# Reading a nanobody interface through its mutants

The target is large ribosomal subunit protein uL14c from Gnetum parvifolium.

Target sequence: MIQSQTFLNIADNSGARKIMCIRVVGTTYQKYAYIGDIIIAIIKEVVPNTKMEKSEIVRAVVIRTSKEFQRDDGMRIRSDDNAAIIIDQKGNPKGTRVFGPVLQELRQWNFTKIISLAPEVL

Starting nanobody, numbered sequentially along the chain: QLQLVESGGGLVQPGGSLRLSCEASGFTSLIDLTGWYRQAPGKQRELVAFIFSDGEPGYADSVKGRFTISRDNAKNTVYLQMNSLRPEDTAIYYCAAYGISLSSLNSYWGKGTPVTVSS

Computed backbone of the complex, before any changes:
């Protein structure tokens, strides 16, 4: 379950490597973030020689979770990691590449730019 | 426009206490999150503590149990009570306020207030 204090790997080339969730953006009582949710997070690790800074507060989109979820056809999907993509001040992916697989469901949740940057869509 | 003014910094001996204030003026209803950062000479800026507009706080591990963040909505002010101060707490302390929405994240920064902890 992704919630406050959960660490996520960054699956893009934005310059951030690891983040910690501090709030889920959503309804007033939303405690957990699922795939497609936007979170507010603190950058915990960065790639050397990048414009991103540790302790910077960012918005990110959850793209993979270790929590299993079930598709409408009964298929159950989970990942080995919790992963997110950093989005810029305008809501677009900050990086130009997404690492690892993303889910088709992101398309129906209006994250088509993320899908276009990913090497594999499941 | 939103403006932030820090105050309360100064020189203090190890083991001492200071209370920093961050007073916001202007469009303060835009603030969803306020954080205290610090930057020592030659070091990267680090987040020390934060508080959401609903009062939920968070802390860096290095200050848990020693620092307390709080807010007074009537005064549009966020406080950082710093107890049991150590020389490694020496830094310029900056207040930052954030407006958060599904479509944007905007930040506003104060100019900083210096804190020196030494004998």
């Amino acid at each position: 379950m992704i919630q406050s204090q959960t660490f996520l790997n960054i699956a893009d080339n934005s310059g951030a490597r690891k983040i910690m969730c501090i709030r889920v953006v959503g309804t007033t009582y939303q405690k957990y973030a699922y795939i497609g949710d936007i979170i507010i997070a603190i950058i915990k690790e960065v790639v050397p020689n990048t414009k991103m800074e540790k302790s910077e507060i960012v918005r990110a989109v959850v793209i993979r979770t270790s929590k299993e979820f079930q598709r409408d056809d009964g298929m159950r999907i989970r990942s080995d990691d919790n992963a997110a993509i950093i989005i810029d001040q305008k809501g677009n992916p900050k990086g130009t590449r997404v690492f690892g697989p993303v889910l088709q469901e992101l398309r129906q949740w209006n994250f088509t730019k993320i899908i276009s940057l990913a090497p594999e869509v499941l | 426009q939103l403006q932030l003014v820090e105050s309360g910094g100064g020189l203090v001996q190890p083991g001492g206490s200071l209370r920093l204030s961050c007073e916001a003026s202007g469009f303060t209803s835009l603030i969803d999150l306020t954080g205290w950062y610090r930057q020592a000479p030659g070091k990267q800026r680090e987040l020390v503590a934060f508080i959401f507009s609903d009062g939920e706080p968070g802390y860096a591990d290095s200050v848990k149990g020693r620092f307390t963040i709080s807010r007074d909505n009537a005064k549009n002010t966020v406080y950082l009570q710093m107890n049991s101060l150590r020389p490694e707490d020496t830094a310029i302390y900056y207040c930052a306020a954030y407006g958060i929405s599904l479509s944007s994240l905007n930040s506003y920064w104060g100019k900083g207030t210096p804190v020196t902890v030494s004998s």

Every structure and binding outcome here is a computed prediction, not a measurement.

## 1. L105M

What does L105M do to binding?

Prediction: It probably weakens it. In the binder's CDR3 loop, L105 rests against target strand residues I57, V58 and R59. The more flexible methionine lies against target K94 instead, and the binder shifts, gaining backbone hydrogen bonds to target Q89 while its L102 loses target V25 and R59. The starting sequence remains the working design.

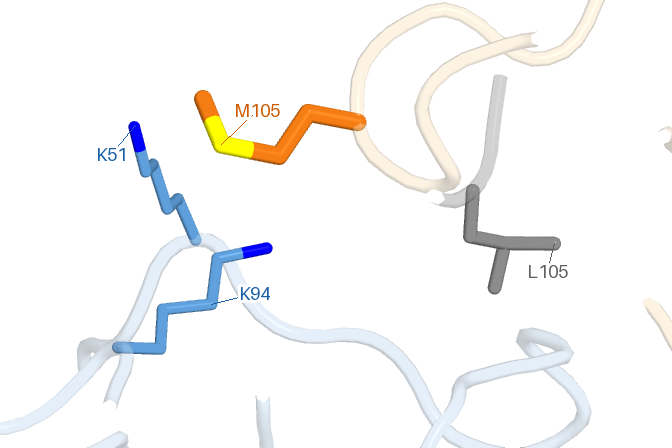
L105M near target K51 and K94, with the old binder laid onto the new pose, the old side chain gray, the new one orange and target residues blue. Each close-up shows one of several predicted models, with close polar atoms joined by dashes; the discussion ignores those that don't recur across predictions.

## 2. S103K

Is binding better or worse with S103K?

Prediction: Worse. This CDR3 position hydrogen-bonds to target R59 through its backbone with either side chain, and binder Q44 gains a hydrogen bond to target E53. These contacts do not explain the decline. The mutation is set aside.

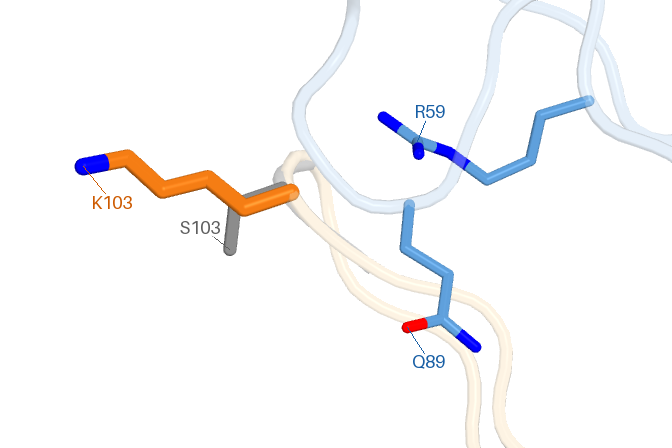
S103K beside target R59 and Q89.

## 3. Y98W, S103K and L105M

How is binding affected by combining Y98W, S103K and L105M in CDR3?

Prediction: It improves. W98 sits against target I57, as the tyrosine did, and M105 keeps leucine's contacts with target I57, V58 and R59. K103 loses the backbone bond to target R59 and only grazes the surface. The larger ring at 98 may help seat the loop, though this mutant alone cannot assign credit. All three mutations enter the working design.

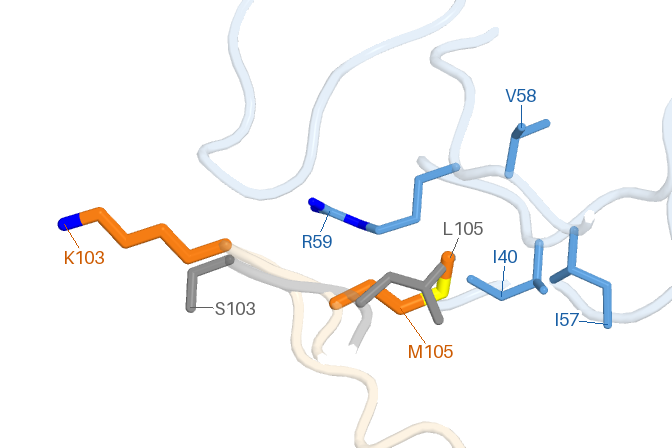
L105M and S103K with target I40, I57, V58 and R59.

## 4. M105L

Is the M105L mutant a stronger binder?

Prediction: No, probably a weaker one. Leucine covers the same target residues, I57 to R59, but binder L33 and L47 lose touch with target I57. Since leucine seemed preferable in the starting design, the choice here appears to depend on the rest of the loop. M105 stays.

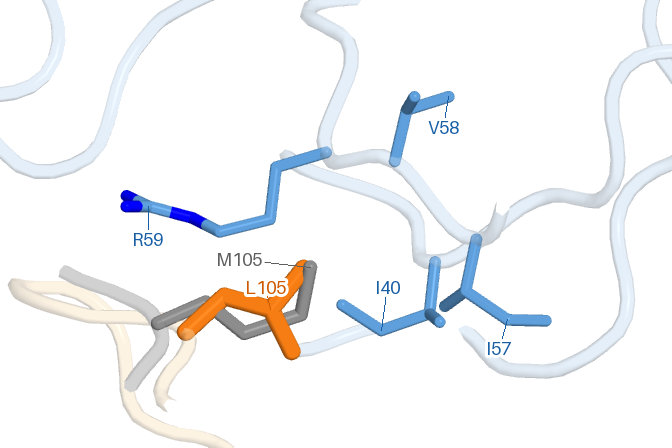
M105L with target I40, I57, V58 and R59.

## 5. K103T

Is K103T expected to strengthen or weaken binding?

Prediction: It strengthens it. Like lysine, threonine only brushes target R59 and the Q89 to G91 loop. The gains lie elsewhere: binder F52 meets target I40, binder I100 meets target R59, and binder L102 meets target I38. The benefit may therefore be indirect. T103 is carried forward.

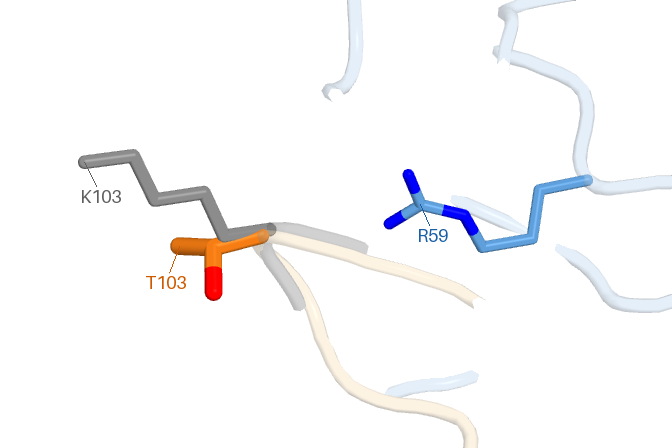
K103T beside target R59.

## 6. F52W, I100N and S104Q

What happens to binding if F52W, I100N and S104Q arrive together?

Prediction: It falls sharply. Beforehand, F52 in CDR2 lies against target I22, R23 and I40, while in CDR3, I100 touches target I40 and R59 and S104 makes little contact. The mutant cannot be placed reliably, so its contacts are unknown. A bulkier ring or a polar amide might disrupt the hydrophobic packing, but no single mutation can be blamed. None is kept.

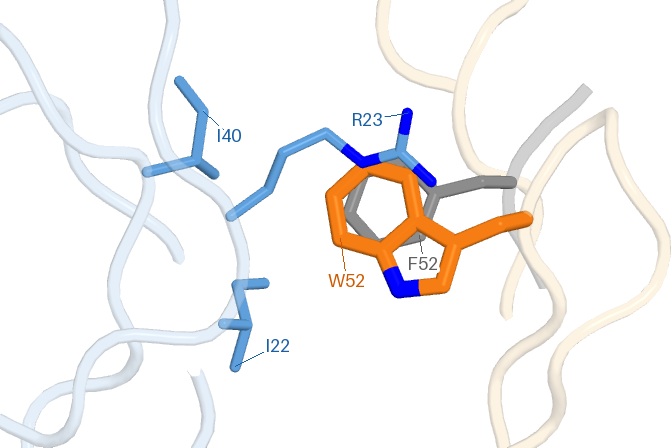
F52W with target I22, R23 and I40.

## 7. L102Q

What consequence does L102Q have for binding?

Prediction: Essentially none. This CDR3 leucine touches target V25 and I38. Glutamine gives up I38 but still lies against V25 and hydrogen-bonds to its backbone, perhaps offsetting the lost packing. The backbone bond to target R59 survives. The working design keeps L102.

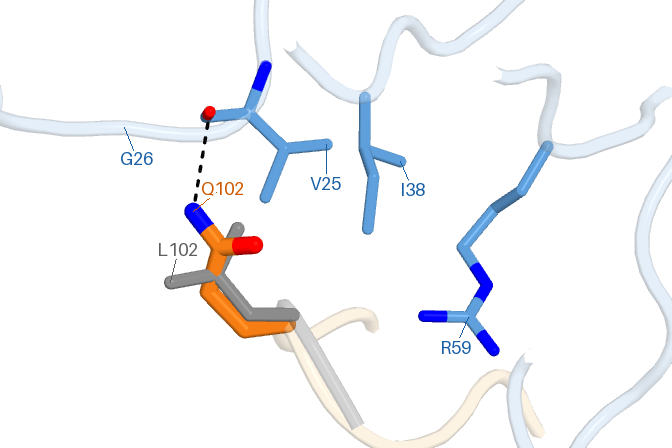
L102Q among target V25, G26, I38 and R59.

## 8. W98Y

Is binding worse or better with W98Y?

Prediction: Far worse. Either ring touches target I57, but with tyrosine the binder shifts, and its F52 and I100 come away from target I40. This isolates the value of tryptophan, whose broader ring plausibly holds the binder in position. W98 stays.

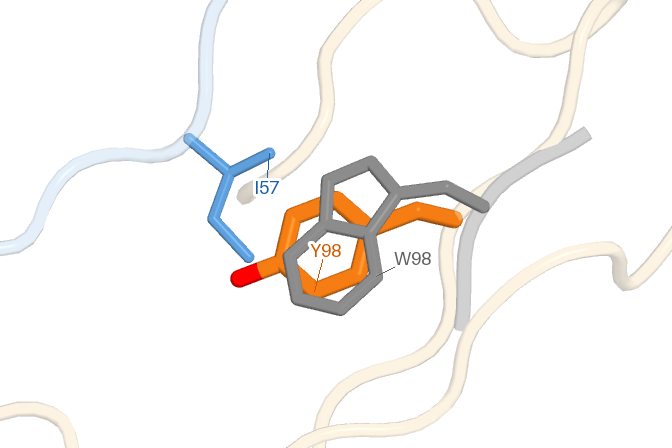
W98Y beside target I57.

## 9. F52Q

How does F52Q affect binding?

Prediction: It weakens it. Glutamine keeps contact with target I22 and hydrogen-bonds to target R23, but loses target I40. Binder D54 and E56 also lose their salt bridges to R23. The phenyl ring may position that arginine for its acidic partners, a role the new hydrogen bond seems unable to replace. F52 is retained.

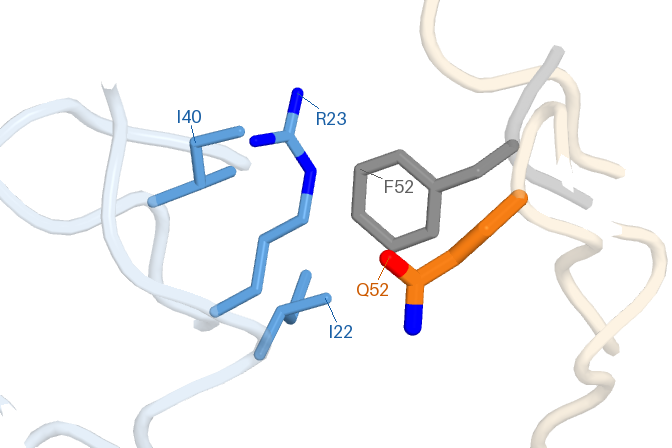
F52Q with target I22, R23 and I40.

## 10. W98V, I100M and S104E

Does combining W98V, I100M and S104E give a stronger binder?

Prediction: No, a much weaker one. No dependable bound arrangement emerges. The mutations shrink the side chain on target I57, make the one on target I40 more flexible, and add a charge near target R59 and Q89. Losing tryptophan is a reasonable suspect given W98Y, but the effects cannot be separated. The working design is unchanged.

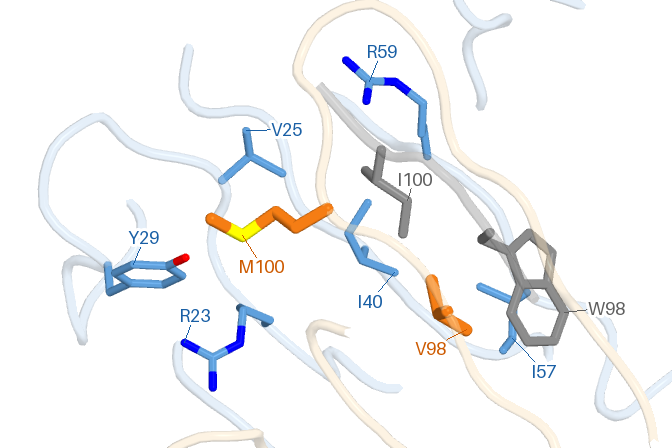
I100M and W98V with target R23, V25, Y29, I40, I57 and R59.

## 11. S104T

Should S104T strengthen or weaken binding?

Prediction: Neither; it stays about the same. Serine and threonine both skim target R59 and Q89, so an extra methyl group probably matters little here. Binder F52 loses target I40 at no evident cost. S104 remains.

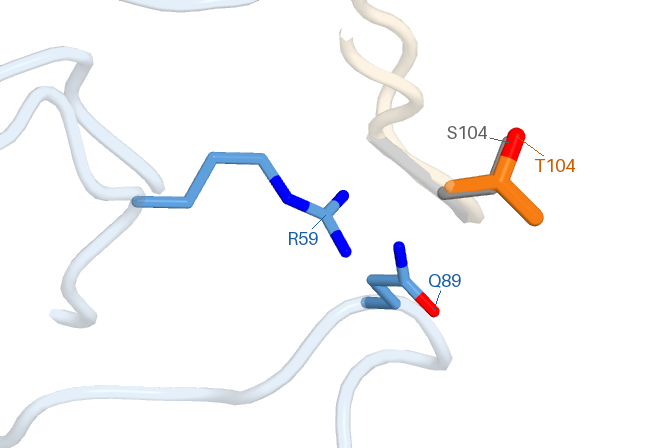
S104T beside target R59 and Q89.

## 12. T28V

Suppose the binder acquires T28V: what happens to binding?

Prediction: It drops steeply. Neither residue at this CDR1 position makes lasting contact with the target. Packing rearranges elsewhere, with binder F52, I100 and L102 losing target I40, R59 and I38, respectively. Threonine's hydroxyl may support the binder's own loop shape, but the contacts leave so large a drop unexplained. T28 stays.

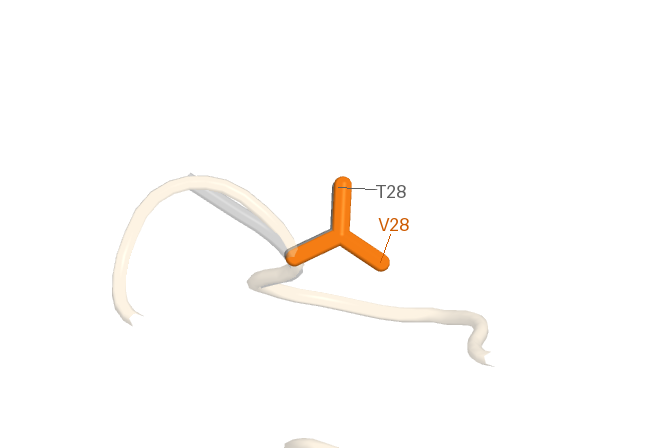
Binder mutation T28V, with no target residue close enough to draw.

## 13. T103D

What does T103D do to binding?

Prediction: It weakens it greatly. Where threonine hardly met the target, aspartate forms a salt bridge with target K94 but also presses against negatively charged target D88. The binder shifts, its L47 losing a backbone bond to target S55 and its F50 leaving target I42. Repulsion and displacement likely outweigh the new bridge. The mutation is dropped.

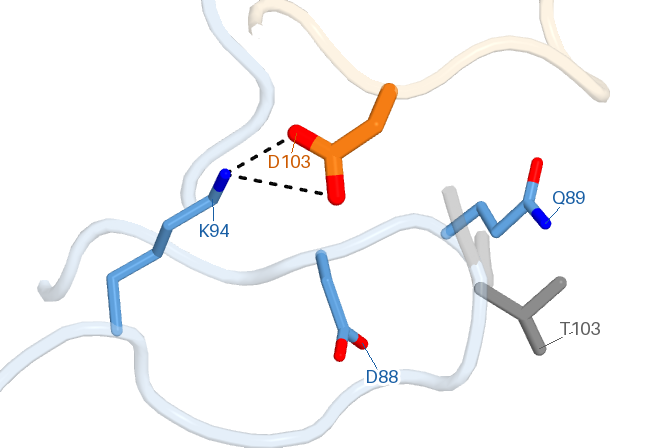
T103D near target D88, Q89 and K94, with the old binder laid onto the new pose.

## 14. G99M

Is binding better or worse with G99M?

Prediction: Better. Neither glycine nor methionine at this CDR3 position touches the target consistently. The packing gained with K103T even disappears, so contacts do not account for the improvement. Replacing glycine may restrict the backbone between binder W98 and I100. M99 joins the working design.

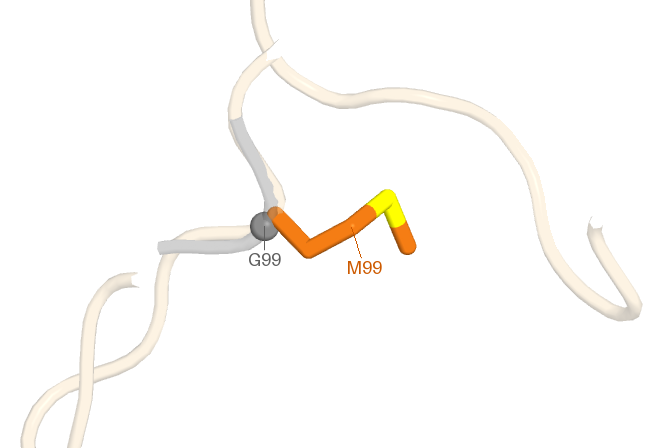
G99M, with no target residue near enough to show.

## 15. T103K

How is binding affected by T103K?

Prediction: It improves slightly. Both residues only graze target R59 and Q89 to G91, while binder L102 regains target I38. Threonine was preferred before M99 arrived, which suggests that the surrounding loop sets the preference. K103 is carried forward.

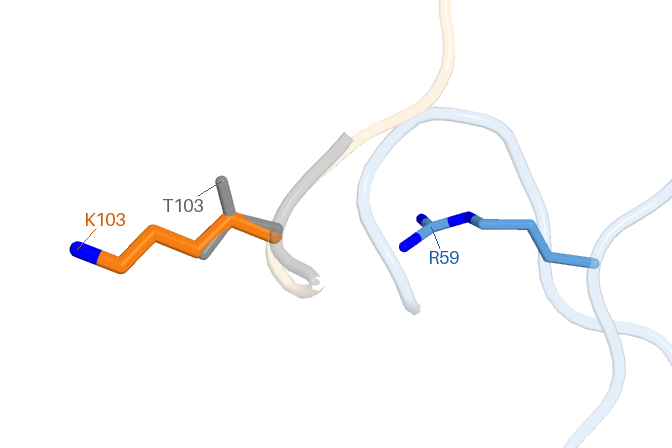
T103K beside target R59.

## 16. D54Y

Is the D54Y mutant a stronger binder?

Prediction: No, a far weaker one. In CDR2, D54 forms a salt bridge with target R23. Tyrosine instead hydrogen-bonds to that arginine and lies against it and target T28. Binder L47 also loses its backbone bond to target S55, and binder M105 leaves target I57. Added surface seems a poor substitute for charge pairing. D54 stays.

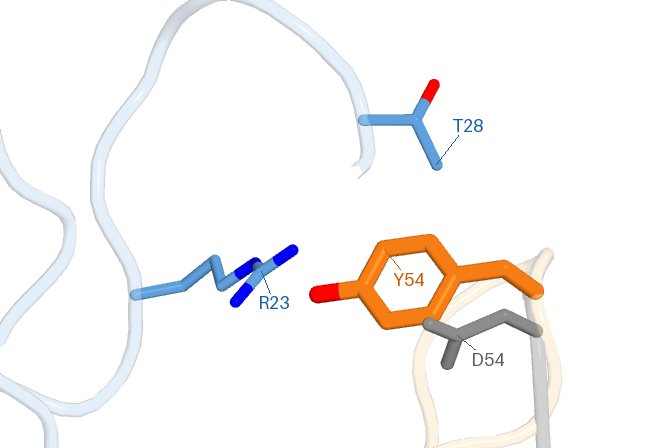
D54Y with target R23 and T28.

## What the predictions favor

The best design overall is mutant 15. It differs from the start by Y98W, G99M, S103K and L105M, and is predicted to bind far better, with a confidently modelled interface.

Final sequence: QLQLVESGGGLVQPGGSLRLSCEASGFTSLIDLTGWYRQAPGKQRELVAFIFSDGEPGYADSVKGRFTISRDNAKNTVYLQMNSLRPEDTAIYYCAAWMISLKSMNSYWGKGTPVTVSS

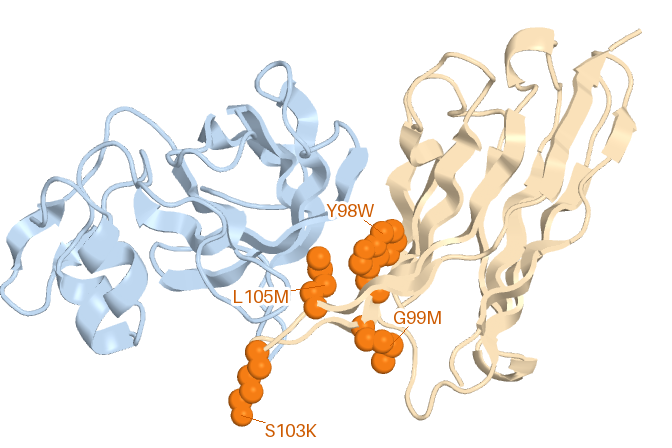
The final complex, with the target pale blue, the binder pale orange and side chains that differ from the start as orange spheres.

The predictions favor hydrophobic cover for the target's strands. Binder W98, L33 and M105 gather on target I57, with tryptophan strongly preferred to tyrosine at 98 and methionine probably preferred at 105 alongside it. Binder I100 covers target I40, and binder L102 covers target V25 and I38, although glutamine serves about as well there. The CDR3 backbone adds hydrogen bonds to target R59 and Q89.

Around target I22 and R23, the favored arrangement is aromatic plus acidic: binder F50 and F52 supply packing, and D54 and E56 pair with the arginine. The binder's framework also contributes, with Y37 and L47 at target S55 and R45 at target E53, though these positions are not varied.

Positions with little contact matter too. The predictions favor threonine over valine at binder position 28 and methionine over glycine at 99, while the choice at 103 depends on context. They argue against aspartate at 103 near target D88, against trading the ring of F52 or the charge of D54 for a hydrogen bond, and against changes that shift the binder from its seat on the strands, even when new contacts appear.